# Nanobody mutations at a helical site of valine--tRNA ligase

A glutamate stood at the centre of a helical site on the target, a valine--tRNA ligase from rosids, where it accepted hydrogen bonds from the CDR3 backbone of a 125-residue nanobody. All structures and binding outcomes described here were computed, and none was measured.

Target sequence: MVDVSAEVQRLSKRLSKMQKEYDGFIAQLSSPNFVEKAPEDVVRGVREKAAEAEEKITLTKNRLEFLKSNVLVSK

Starting binder: QVQLQESGGGLVQAGGSLRLSCAASGGTFSLNNMGWFRQAPGKEREFVAASSWSLDSTYYADSVRGRFTISRDNAKNTVYLEMNSLKPEDTAVYYCAANTGTLARFLIPEGADFWGQGTQVTVSS

Modelled complex:
């Protein structure tokens, strides 16, 4: 049995961590110095990691919205 | 058949401004990322700016951050690029582009699913 409040807290912390990691990848990919000078395999690796993180962020945001919109009604 | 049509290019003096528009038509519901690339003579096509629907955010290449602003009107399936403080090195053909996937993949030309025909921007000194 899942405690909705605890699960919201856990996913929120996880989302914050994934967002910070994602922002780091995007900053690298937005820099001509990195994109033009780093080896192609390194740049491609960062791009793939960013894409994976973006997909996980989207899924986590959707789950949080679902949980928050389905707050248990105690009457 | 998604079609992208750019407009607003032209000749402008250094320090000047231009506003580009790109209208999408033909089954456009799934365009998660829309944005702009540019290609100067003798150079590779490069990312300029993007608007991501799923991330609800805008993104810029370092070379244009602070000078260019992208915006998106989802009701019109149109994206705009307001270009200010233009420099001669901004001279290029500007291409509208879009994809249905992630922003991270959209940051290079190979990650775009749809392209406009391009509009020339020339910045003279």
């Amino acid at each position: 049995m899942v405690d909705v409040s605890a699960e919201v807290q856990r996913l929120s912390k996880r989302l914050s961590k994934m967002q910070k990691e994602y922002d780091g990848f995007i900053a690298q990919l937005s820099s001509p110095n990195f994109v033009e000078k780093a080896p192609e395999d390194v740049v491609r690796g960062v791009r793939e990691k960013a894409a994976e993180a973006e997909e996980k962020i989207t899924l986590t945001k959707n789950r949080l919205e679902f949980l928050k919109s389905n707050v248990l009604v105690s009457k | 058949q998604v079609q992208l049509q750019e407009s607003g290019g032209g000749l402008v003096q250094a320090g000047g401004s231009l506003r580009l528009s790109c209208a999408a038509s033909g089954g456009t519901f799934s365009l998660n990322n829309m944005g702009w690339f540019r290609q100067a003579p003798g150079k590779e096509r490069e990312f300029v700016a993007a608007s991501s629907w799923s991330l609800d955010s805008t993104y810029y290449a370092d070379s244009v951050r602070g000078r260019f602003t992208i915006s998106r009107d989802n009701a019109k399936n149109t994206v705009y690029l307001e270009m200010n403080s233009l420099k001669p090195e901004d001279t290029a053909v500007y291409y509208c582009a879009a994809n249905t996937g992630t922003l991270a993949r959209f940051l290079i030309p190979e990650g775009a699913d749809f392209w406009g025909q391009g509009t020339q921007v020339t910045v003279s000194s």

Numbering runs sequentially along each chain, without an antibody scheme, making that glutamate target E54. Residues not marked as the target's belong to the binder. Each mutant was compared with the parent sequence, the best design up to that point.

1. D56R replaced a CDR2 aspartate with no stable contact, and L107V shortened a CDR3 leucine resting on target L29. Together they were expected to raise affinity greatly, and the mutant became the parent sequence. R56 formed a salt bridge with target E65 and a hydrogen bond to target N62, while V107 stayed on target L29. F47 reached target S30, L55 gained target I57 and a backbone hydrogen bond to target K61, and A104 lost target A51. Reversing the charge near a glutamate plausibly helped, although neither mutation was tested alone.

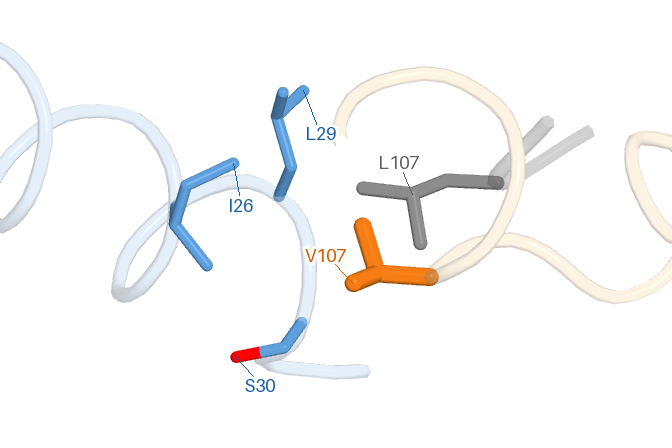
L107V is shown with the old side chain gray, the new one orange, and target I26, L29 and S30 blue. Only one of the repeated predictions is pictured each time, with dashes for its possible hydrogen bonds; the discussion ignores those that don't recur across predictions.

2. L55V shortened a CDR2 leucine that lay against target Y22, E54 and I57. The variant was predicted to engage the target far less strongly than the parent sequence did, and was dropped. V55 kept the backbone bond to target K61 but lost target I57, while Y59 gained a hydrogen bond to target D23. Valine was probably too short to fill this largely nonpolar patch.

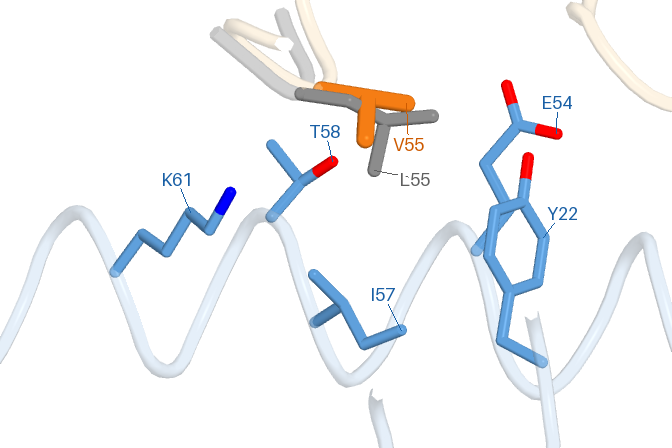
L55V is shown with target Y22, E54, I57 and K61.

3. W53R changed a CDR2 tryptophan with no lasting contact, and I108Q a CDR3 isoleucine that grazed target L29 and R47. Per the model, the pair probably boosted affinity, and both were carried forward. R53 also lacked a stable partner, and Q108 only brushed target L29, V35 and R47, so these contacts did not explain the gain.

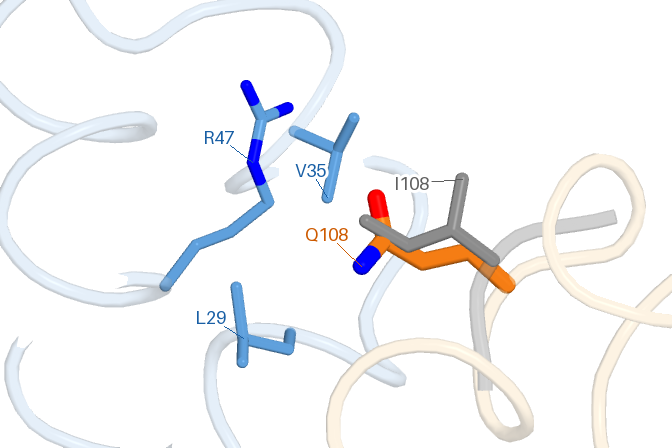
I108Q is shown with target L29, V35 and R47.

4. A104Y enlarged a CDR3 alanine that touched target A50 and bonded through its backbone to target E54. Carrying it, the binder was predicted to bind better and became the parent sequence. Y104 kept both interactions and added target L29 and A51. The ring probably covered nonpolar surface left accessible by the target's small alanines.

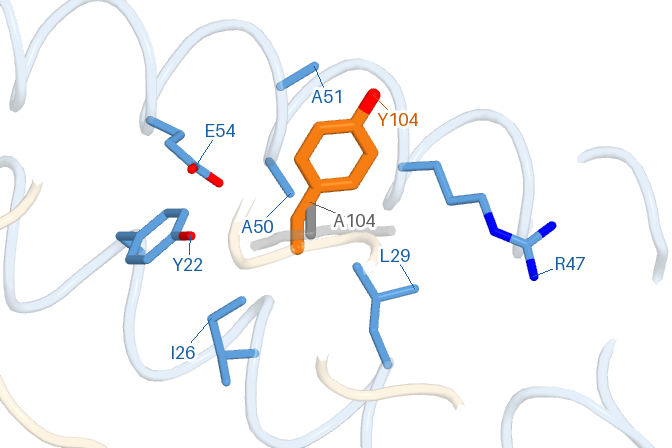
A104Y is shown with target L29, A50, A51 and E54.

5. V107T put a hydroxyl in place of a methyl on the valine contacting target L29 and S30. It was expected to lower affinity sharply and was rejected. No reliable pose emerged. Since the two side chains are similar in shape, added polarity beside the target leucine was the likely cause.

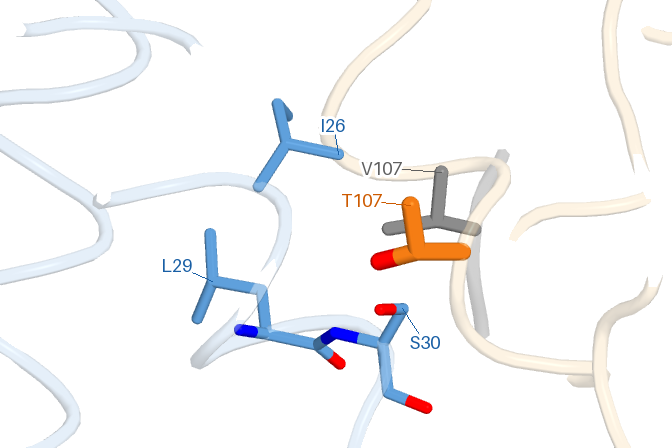
V107T is overlaid on the parent pose beside target I26, L29 and S30.

6. T102D altered a CDR3 threonine resting on target E54, and Y104A removed the ring covering target L29, A50 and A51. The modelled variant engaged the target less strongly than the parent sequence did, and was dropped. D102 placed a negative charge beside target E54, and A104 lost target L29 and A51. Undoing the favorable tyrosine mutation probably contributed, and repulsion may have added to the cost.

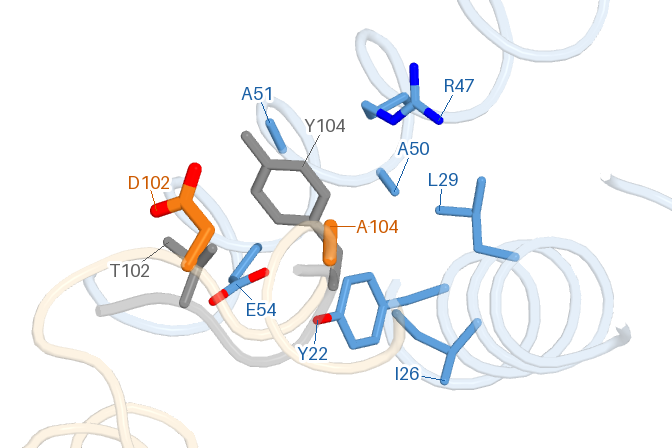
T102D and Y104A are shown with target L29, A50, A51 and E54.

7. L55H replaced the leucine on target Y22, E54 and I57, and V107I lengthened the valine on target L29 and S30. Per the model, the pair probably lowered affinity greatly, and neither was kept. The binder could not be placed with confidence. A polar ring at 55 or crowding at 107 could have been responsible.

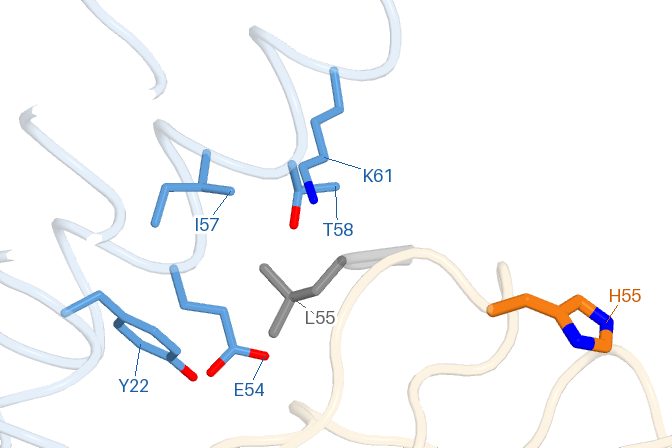
L55H is overlaid on the parent pose beside target Y22, E54 and I57.

8. S54D changed a CDR2 serine that skimmed target T58, and L55Y replaced the leucine on target Y22, E54 and I57. Carrying both, the binder was predicted to bind far worse, and the parent sequence stood. D54 formed a salt bridge with target K61, but Y55 held no stable contact. R56 lost its bonds to target N62 and E65, and L103 its backbone bond to target E54. New contacts from Y59 to target D23 and I26, and from the Y104 backbone to target Y22, suggested that the bulkier residue at 55 had reseated the loops.

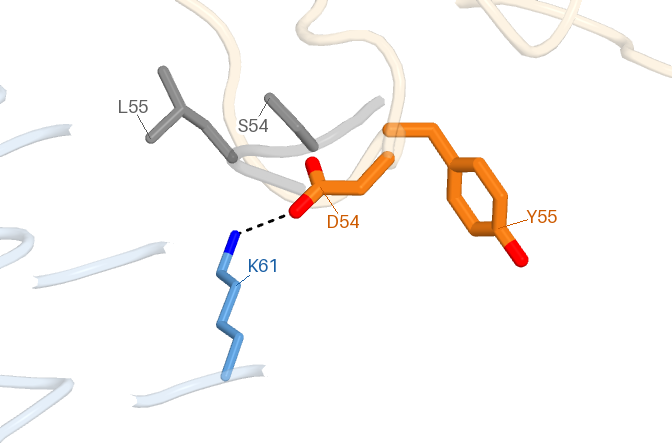
S54D and L55Y are shown near target K61, with the parent binder overlaid on the mutant pose.

9. Y104H put a smaller ring in place of the tyrosine on target L29, A50 and A51. It was expected to leave affinity about intact, and tyrosine was retained. H104 lost target L29 but kept both alanines and added a hydrogen bond to target E54, which may have compensated.

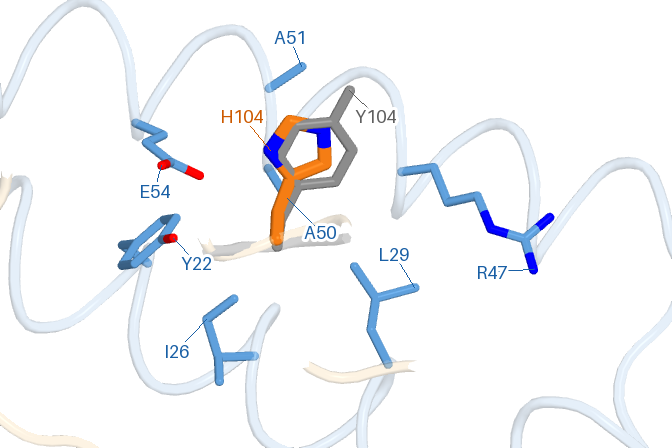
Y104H is shown with target L29, A50, A51 and E54.

10. R56Y replaced the arginine that engaged target K61, N62 and E65, and V107T the valine on target L29 and S30. The variant was predicted to engage the target far less strongly than the parent sequence did, and was discarded. The pose shifted, leaving neither new residue a steady partner. L55 lost its bond to target K61, Y104 its contact with target L29, and Q108 a hydrogen bond to target R47. V107T alone had been very costly, so the share of R56Y was unclear.

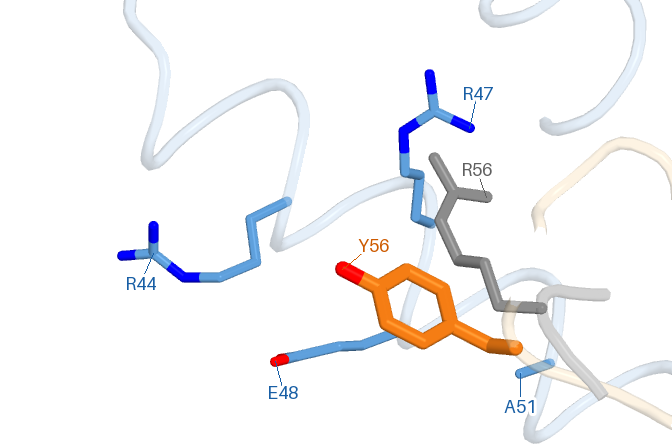
R56Y is shown with target R44, R47, E48 and A51, with the parent binder overlaid on the mutant pose.

11. V107S exchanged the valine on target L29 and S30 for a small polar residue. Per the model, it probably lowered affinity steeply, and valine stayed. As with threonine, no dependable pose was found, which suggested a need for nonpolar contact with target L29.

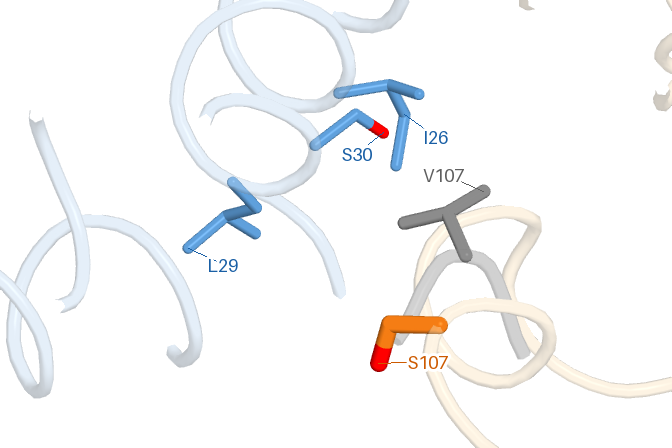
V107S is shown with target I26, L29 and S30.

12. R56K substituted lysine for the arginine that lay along target K61 and bonded to target N62 and E65. Carrying it, the binder was predicted to bind much like the parent sequence, which was kept. K56 preserved the hydrogen bond and salt bridge without resting on target K61. A positive charge on a long side chain appeared sufficient.

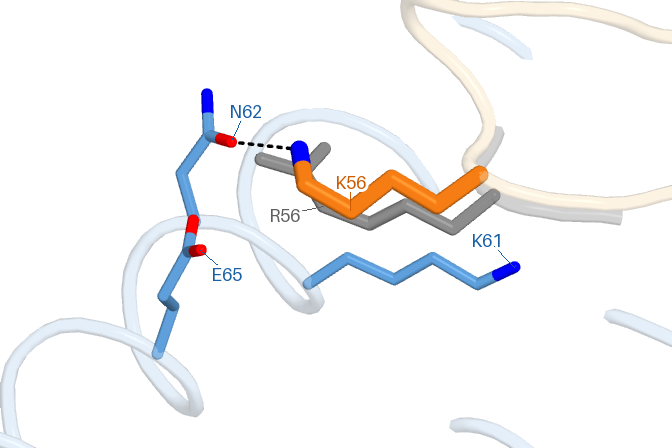
R56K is shown with target K61, N62 and E65.

13. In CDR2, S57Y enlarged a serine that brushed target K61, and Y59D replaced a tyrosine lying against target Y22. The pair was expected to lower affinity greatly and was rejected. The complex could not be modelled reliably. Lost aromatic contact at 59 and added bulk at 57 were both plausible causes.

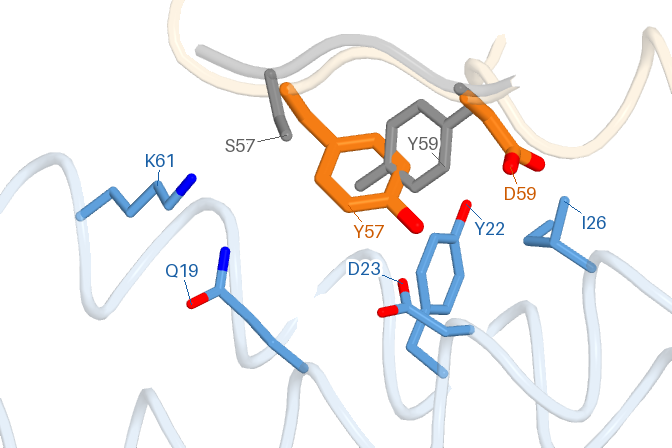
S57Y and Y59D are overlaid on the parent pose beside target Y22, D23, I26 and K61.

14. L55R introduced a charge where leucine met target Y22, E54 and I57. The variant was computed to engage the target far less strongly than the parent sequence did, and was dropped. It had no trustworthy pose. Despite the nearby glutamate, this patch probably called for a compact hydrocarbon side chain.

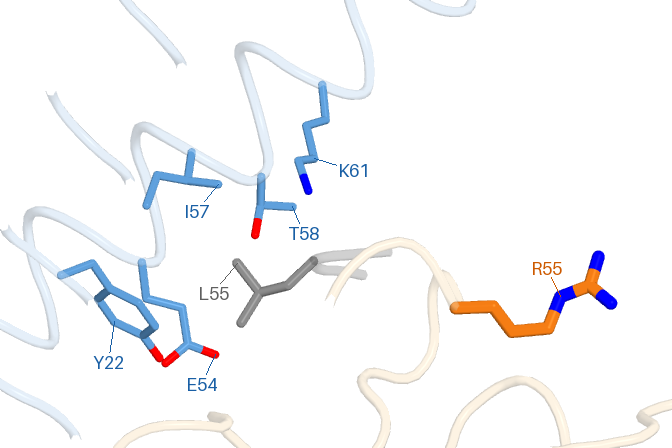
L55R is overlaid on the parent pose beside target Y22, E54, I57 and K61.

15. T102S trimmed the threonine on target E54, and Y104F removed the hydroxyl from the ring on target L29, A50 and A51. Per the model, the pair probably did not alter affinity appreciably, and neither was adopted. S102 only grazed target E54, while F104 reproduced the tyrosine's contacts, suggesting that the hydroxyl was dispensable.

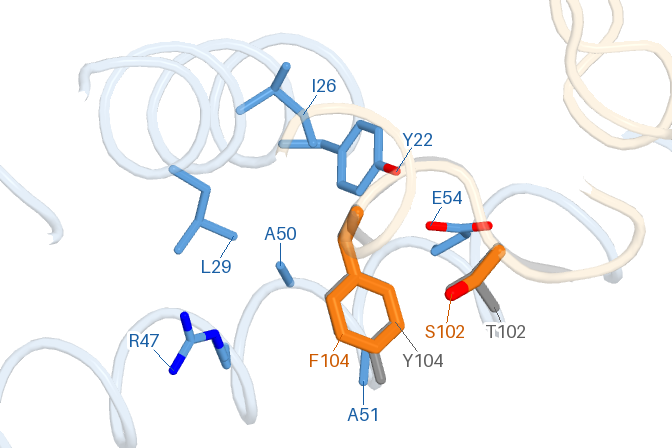
T102S and Y104F are shown with target L29, A50, A51 and E54.

16. L55W enlarged the leucine on target Y22, E54 and I57, and Y104H replaced the tyrosine on target L29, A50 and A51. Carrying both, the binder was predicted to bind far worse, and the parent sequence stood. W55 kept the leucine's contacts and also leaned on target K61, H104 traded target L29 for Y22, and Y59 and V107 reached target I26. However, R56 lost its bonds to target N62 and E65. Because Y104H alone had been neutral, the bulky tryptophan had probably displaced its neighbor.

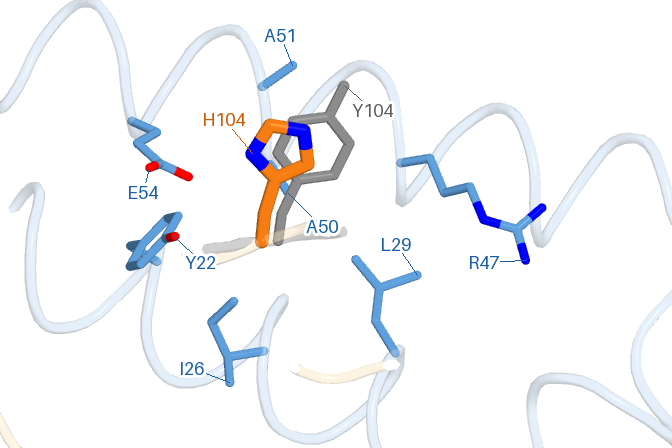
Y104H is shown with target Y22, A50, A51 and E54.

17. L103I moved the branch point of a CDR3 leucine that touched target Y22 and bonded through its backbone to target E54. It was expected to lower affinity sharply and was not kept. No reliable pose was available to explain this, although branching next to the backbone may have disturbed the loop.

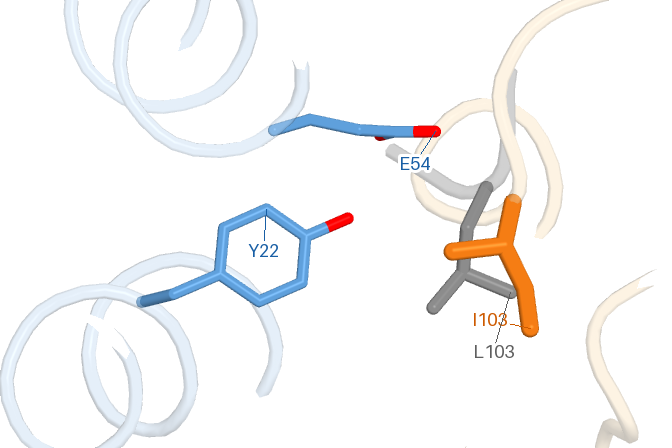
L103I is overlaid on the parent pose beside target Y22 and E54.

The best design was mutant 4, which carried W53R, D56R, A104Y, L107V and I108Q and was predicted to bind far better than the starting binder. In its confidently modelled interface, Q108 formed hydrogen bonds to target R47 and the backbone of target L29. Framework E44 lay near the like-charged target E36, a pairing left untested.

Final binder: QVQLQESGGGLVQAGGSLRLSCAASGGTFSLNNMGWFRQAPGKEREFVAASSRSLRSTYYADSVRGRFTISRDNAKNTVYLEMNSLKPEDTAVYYCAANTGTLYRFVQPEGADFWGQGTQVTVSS

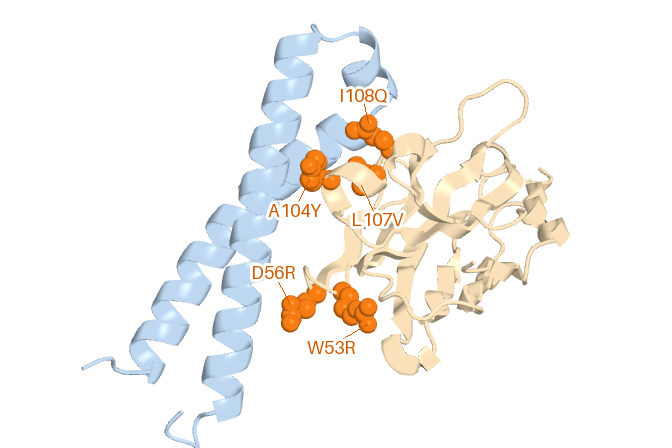
The final complex is shown with the target pale blue, the binder pale orange, and side chains that differ from the start as orange spheres.

Against this target, the predictions favored closely fitted aliphatic side chains: leucine at 55 against target Y22 and I57, leucine at 103 against target Y22, and valine at 107 against target L29 and S30. They also favored a ring at 104 over target A50 and A51, whether tyrosine, phenylalanine or histidine, and arginine or lysine at 56 to reach target N62 and E65. The best design kept the CDR3 backbone bonds to target E54, with Y59 on target Y22. The predictions disfavored smaller, bulkier or charged residues at 55, polar residues at 107 and isoleucine at 103. Aspartate at 59 or 102 was also suspect, though each was seen only alongside another mutation.